The target is the bacterial flagellar protein FlhE: MVMAAAVLLGAFGAVPSVQAGSAAVMMSVESVTIRERGEWYTRKLAIGPAVRDSGLMAPERTRIGAIHWRYHLPSAPGEWQVMLCQASHCALLDARRGKLTLPETILATAPFSLRVYRNGRGVLAPAAQLEDIQLVLEVESLG

The starting design was a 69-residue minibinder: SEEAEEEILKRFAREVAAEMLEEGEIEDDSFVKDPEGLQRFYRRLARRIGRKLAVRLTVQLFERADEEE

Predicted starting complex, target first:
């Protein structure tokens, strides 16, 4: 496993596992500017590219088991809704940080988006930003 | 014990961070809030302690980044 393992053909004495490996992939998301209350703002999540760029796994052979998030929004208790959506299924991210566990069938190539909404109506002055958006993806190789 | 395991994990994290600092990959502990820096840290840690433990420790560091603010 040490330096020599890169030159040796995985010479650990146990039967080699042919199964999935686990890993963590980190990514950031561009900030979102919210200018009006009562409107959904959406940001596509480049999860597939992030997995590919990590060099750890090919996204088309990668399952996402969990997503850990953090973000920043101006304080406004109870006035914000932030959702992480996979296709038409959305989960509420009701805190500035947390974890979402995904069904076992979700591939890194699946479409994901982040949506944000400020309750009420009318122009939000000043405009707010959903920023410092970071994700850690727990992933597993399918083989 | 839980306390002994936690201390061992902290030691591995410090060793990896020190190596990165010596090699010029990071300048301080702000790498935890930088996805590229944290990704490099995870990679090094995984080589030391295996992928599953490295995921757990990296997630813990990520989750705790807000405590400094």
């Amino acid at each position: 496993m040490v330096m020599a393992a890169a030159v040796l053909l995985g010479a650990f004495g146990a039967v080699p596992s042919v199964q999935a490996g686990s890993a963590a992939v980190m990514m950031s998301v561009e900030s979102v500017t919210i200018r009006e209350r009562g409107e959904w703002y959406t940001r596509k999540l480049a999860i597939g590219p992030a997995v590919r760029d990590s060099g750890l796994m090919a996204p088309e052979r990668t399952r996402i088991g969990a997503i850990h998030w953090r973000y920043h929004l101006p304080s406004a208790p109870g006035e914000w809704q932030v959702m992480l959506c996979q296709a038409s299924h959305c989960a509420l991210l009701d805190a500035r940080r947390g974890k979402l566990t995904l069904p076992e069938t979700i591939l890194a190539t699946a479409p994901f988006s982040l949506r944000v909404y400020r309750n009420g109506r009318g122009v939000l002055a000043p405009a707010a930003q959903l920023e410092d958006i970071q994700l850690v993806l727990e992933v597993e190789s399918l083989g | 014990s839980e306390e002994a395991e936690e201390e061992i994990l902290k030691r591995f994290a410090r060793e990896v961070a020190a190596e990165m600092l010596e090699e010029g990959e990071i300048e301080d502990d702000s790498f935890v809030k930088d996805p590229e820096g944290l990704q490099r840290f995870y990679r090094r840690l995984a080589r030391r302690i295996g992928r599953k433990l490295a995921v757990r420790l990296t997630v813990q560091l990520f989750e705790r980044a807000d405590e400094e603010e």

The site lay mostly on FlhE's strands, taking in S22 to S28, H68 to R70, R97, Q134, V136 and E138, with S54 and L56 alongside. The binder met it mainly through its second and third helices. All structures and binding effects here came from computation, not experiment.

The first variant, Y42->L with R64->Y, was expected to hurt binding badly, and the starting design remained the current lead. In helix 2, Y42 had rested against the target's A23, A24, M26 and L56, while R64 only grazed target R97. The variant could not be placed reliably. Losing the ring seemed the likelier cause, although the substitutions were not separated.

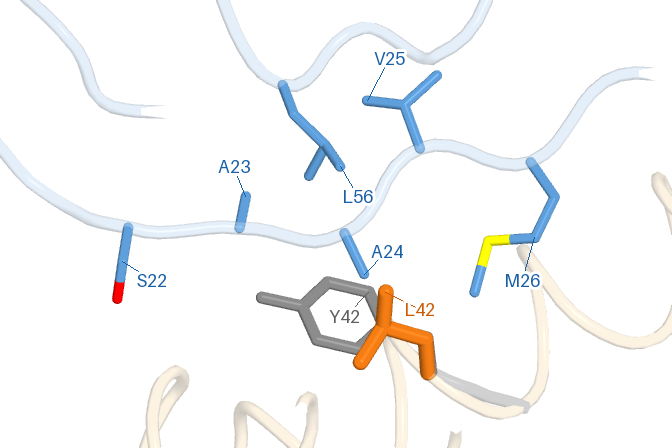
Y42->L overlaid on the earlier pose, with the old side chain gray, the new one orange and target residues, including A23, A24, M26 and L56, blue. These views use one predicted model apiece and draw its polar contacts as dashes; some don't hold up in repeat predictions, and the text doesn't count them.

With Q39->R and F62->Y, the modelled interface deteriorated sharply. Q39 had hydrogen-bonded to the target backbone at A24 and M26, and F62, in helix 3, had nestled among target H68, W69, R70, Q134, L135 and V136. No dependable pose emerged. Arginine may have overshot the backbone, or the added hydroxyl may have been hard to bury.

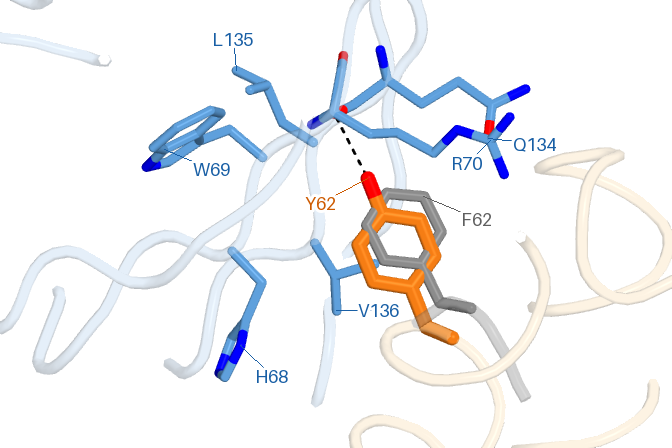
F62->Y among target H68, W69, R70, Q134, L135 and V136.

Pairing K33->H with R43->L made no appreciable difference to predicted binding. In the binder's loop, histidine replaced a like-charge encounter with target R70 by a hydrogen bond. Leucine gave up R43's hydrogen bond to the backbone of target S54 and leaned on target L56 instead. Gain and loss may have cancelled, and neither substitution was kept.

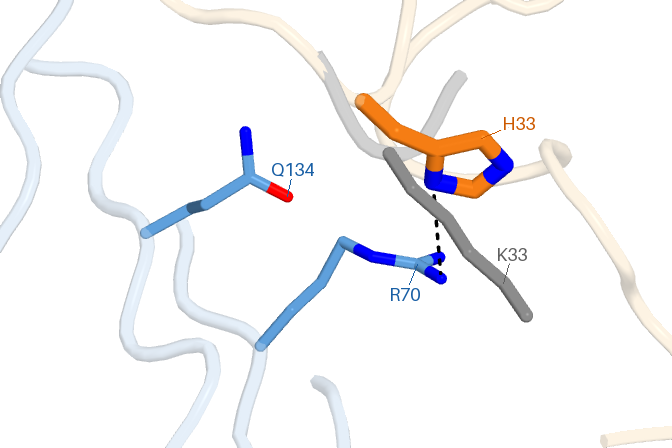
K33->H beside target R70 and Q134.

D34->E with Q39->W was expected to hurt greatly. Loop residue D34 had hardly reached target Q134, so suspicion fell on position 39, where a bulky indole would struggle to reproduce glutamine's hydrogen bonds to the target strand. There was no trustworthy pose to confirm this.

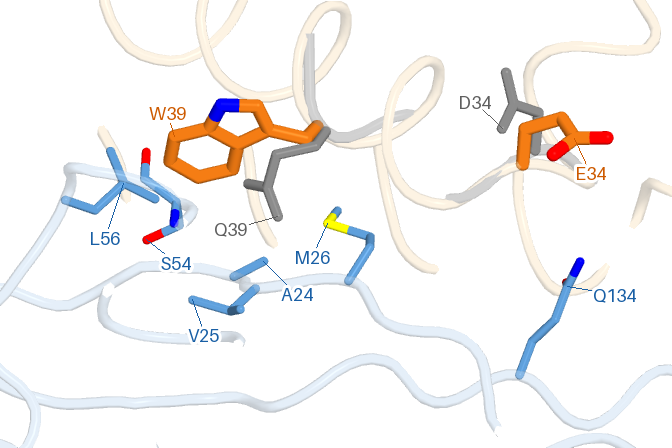
Q39->W and D34->E on the earlier pose, with target A24, M26 and Q134.

R64->A and E69->D left the modelled interface about as good as before and were not retained. Binder position 64 still only brushed target R97, and the terminal residue found no lasting partner either way. The binder's F62 lost touch with target L135 at no evident cost.

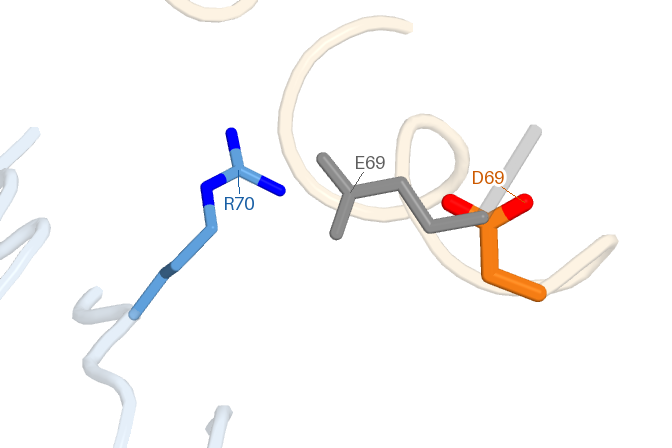
E69->D shown with target R70.

Combining R43->Y and R51->I caused a large deterioration in the model. R43 had bonded to the backbone of target S54, and R51 had lain against target S22. The binder's placement became uncertain, perhaps because stiffer side chains fitted poorly. The lost bond alone was an unlikely explanation, since the L43 variant had managed without it.

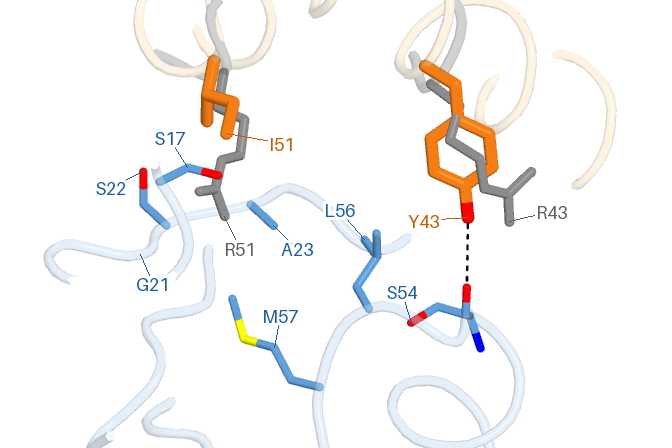
R51->I and R43->Y near target S22, S54 and L56.

L38->F with A65->L was expected neither to help nor to hurt, and was set aside. F38 reached beyond target M26 to A24 and V136, and L65 settled against target R70. However, the binder's Q39, Y42 and T58 all lost their packing against target M26, suggesting that the larger ring mostly redistributed contact.

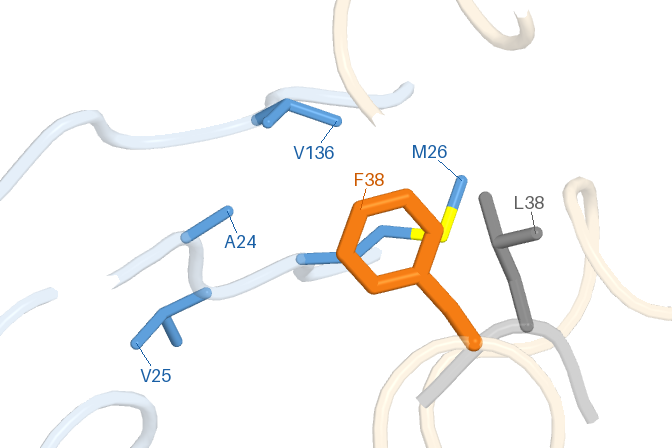
L38->F with target A24, V25, M26 and V136.

After V55->R and D66->Q, predicted binding was essentially unchanged, so the current lead stood. R55 formed salt bridges with target E138 and E140 and hydrogen bonds to the target backbone at A23 and V139. Q66 stayed against target R70 and R97 but surrendered D66's salt bridges to them. Exposed charge pairs often barely repay the cost of shedding water, which might explain the draw.

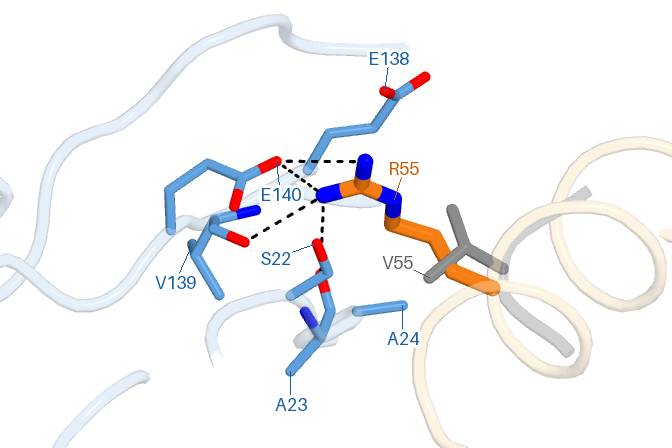
V55->R with target A23, E138, V139 and E140.

The modelled interface deteriorated severely with F62->I and E69->V. Of the target residues that had surrounded phenylalanine, isoleucine held only R70, and the hydrogen bond from binder E63 to target H68 also disappeared. Binder position 69 still had no persistent contact, which pointed to the missing ring as the main problem.

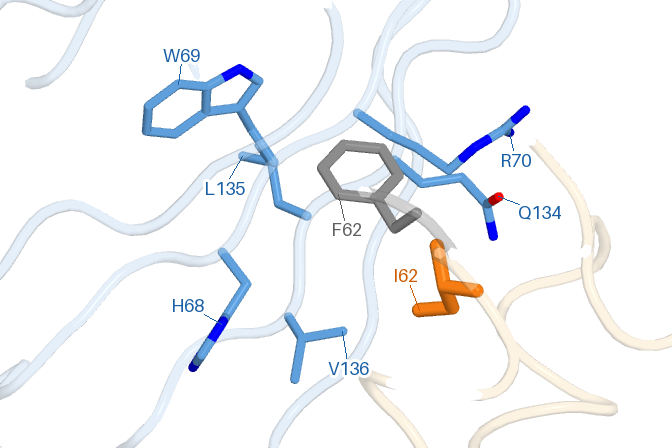
F62->I amid target H68, W69, R70, Q134 and V136.

D34->L with F62->A was expected to do heavy damage. D34 had been marginal to the interface, whereas alanine's methyl group could hardly fill the space F62 had occupied between target H68, R70 and V136. That vacancy plausibly explained why no convincing pose was found.

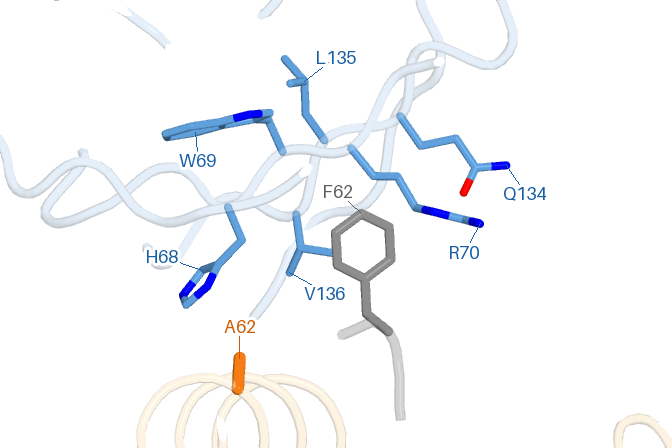
F62->A superimposed on the earlier pose, with target H68, R70 and V136.

Next came V59->H with F62->Q, and predicted binding fell steeply. Both original side chains had offered nonpolar surface to target H68. Polar replacements were probably costly to bury there, though the complex was too uncertain to show new contacts.

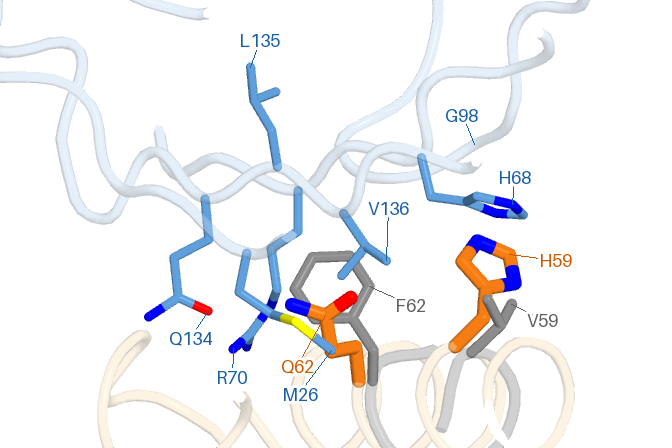
F62->Q and V59->H on the earlier pose, near target H68, R70 and V136.

L38->I together with R43->G made the modelled interface much worse. I38 still touched target M26, but the binder's Y42 and T58 no longer did, and glycine lost the bond to target S54. Glycine and beta-branched isoleucine both favor helices less than the residues they replaced, so helix 2 may have been unsettled.

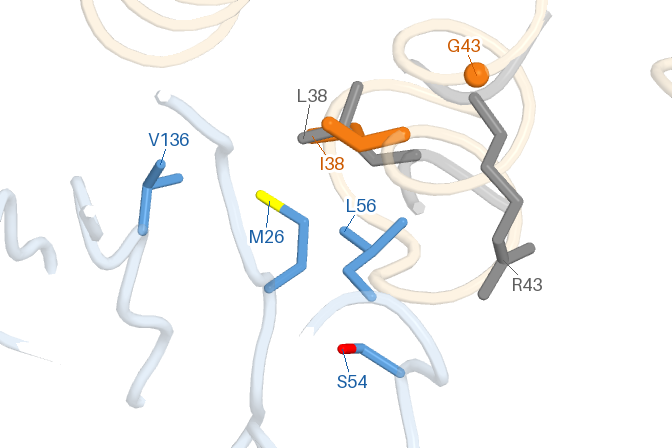
L38->I and R43->G with target M26, S54, L56 and V136.

With Y42->F and V55->T, the modelled interface improved, and this variant became the current lead. F42 kept tyrosine's contacts with target A23, A24, M26 and L56, so the hydroxyl appeared dispensable. T55, close to valine in shape, preserved packing against target A23, A24 and E138 while adding a hydrogen bond to the A24 backbone. Binder R51 also gained contact with target L56, and binder V59 with target E138. The new bond was an attractive explanation, but neither substitution was tested alone.

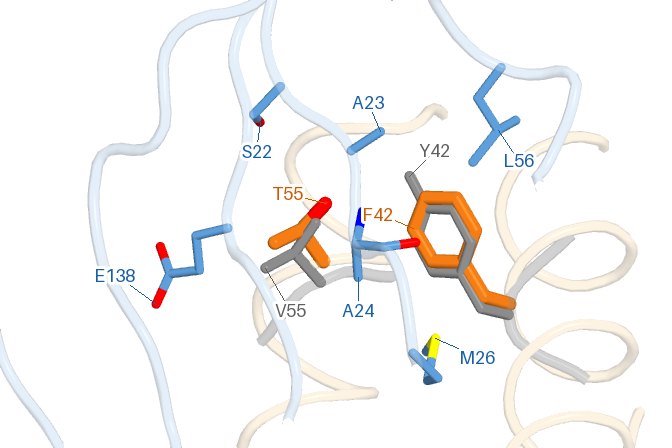
Y42->F and V55->T with target A23, A24, M26, L56 and E138.

On that background, D34->Y with L38->V was expected to hurt, and was dropped. Y34 only skimmed target M26, and V38 still met it, but the binder shifted and T55 lost its bond to target A24. The shorter, branched valine may have seated helix 2 differently.

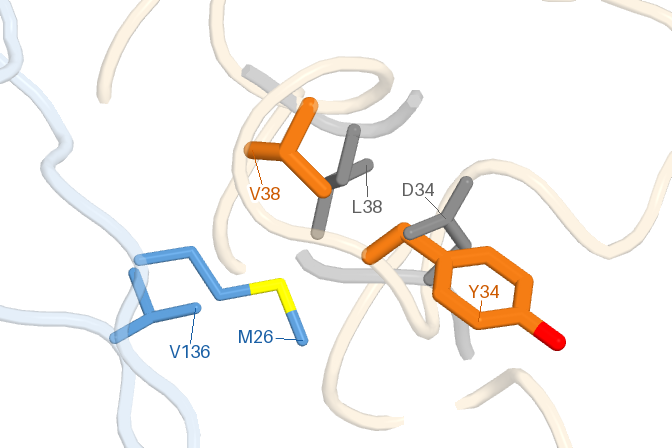
L38->V and D34->Y near target M26 and V136.

L38->R and F42->D brought a drastic deterioration in the model, leaving no credible pose. Both original residues had covered target M26, with F42 extending over target A23, A24 and L56. Charged side chains presumably found little on this nonpolar patch to compensate for lost water.

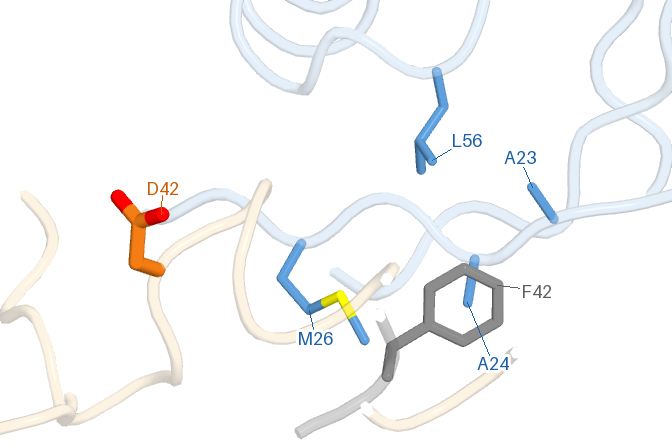
F42->D placed on the earlier pose, with target A23, A24, M26 and L56.

K33->Y with D66->V was expected to help, and both were carried into the current lead. Y33 lay against target R70, where lysine had brought a like charge, and the backbone hydrogen bond to target Q134 passed from binder position 33 to V32. V66 gave up the salt bridges but packed against target R70 and R97, and binder E67 also came against R97. These arginines apparently served well as packing surfaces, though the credit could not be divided between the substitutions.

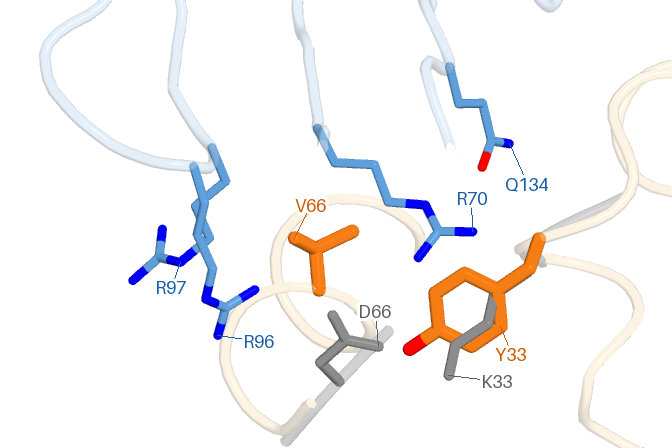
D66->V and K33->Y with target R70, R97 and Q134.

K52->E with F62->W worsened the modelled interface and was not adopted. Binder position 52 remained peripheral, near target S22. Tryptophan kept phenylalanine's neighbors and even added a hydrogen bond to target Q134, so the contacts did not explain the decline.

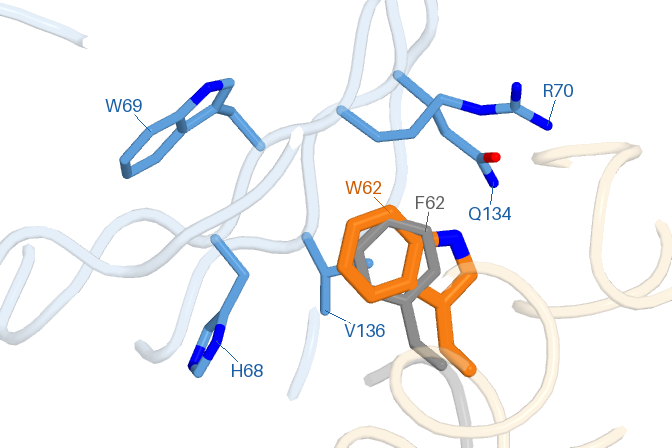
F62->W among target H68, W69, R70, Q134 and V136.

The best design overall carried K33->Y, Y42->F, V55->T and D66->V, and its confidently modelled interface was far better than the starting one: SEEAEEEILKRFAREVAAEMLEEGEIEDDSFVYDPEGLQRFFRRLARRIGRKLATRLTVQLFERAVEEE

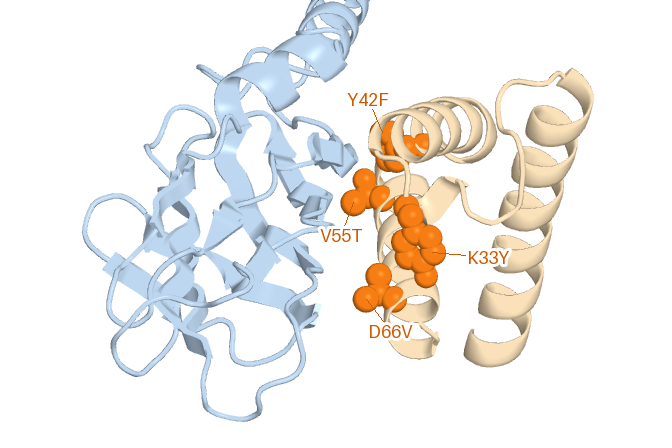
The whole final complex, with FlhE pale blue, the binder pale orange and side chains that differ from the start as orange spheres.

Taken together, the predictions favored a binder anchored by phenylalanines: F42 on the target's A23, A24, M26 and L56, and F62 among its H68, W69, R70, Q134 and V136. Every variant that replaced F62 fared worse, even with another aromatic residue. Along the target's A24 to M26 strand, they favored modest polar side chains that bond to backbone, as the binder's Q39 and T55 did, beside leucine or phenylalanine at position 38. Near the target's R70 and R97, they favored uncharged packing residues such as the binder's Y33 and V66. Because substitutions came in pairs, individual blame remained an inference, but the models argued against charge on the target's M26 patch and, in the binder, against losing the ring at 42, bulk at 39, beta-branching at 38 and glycine at 43.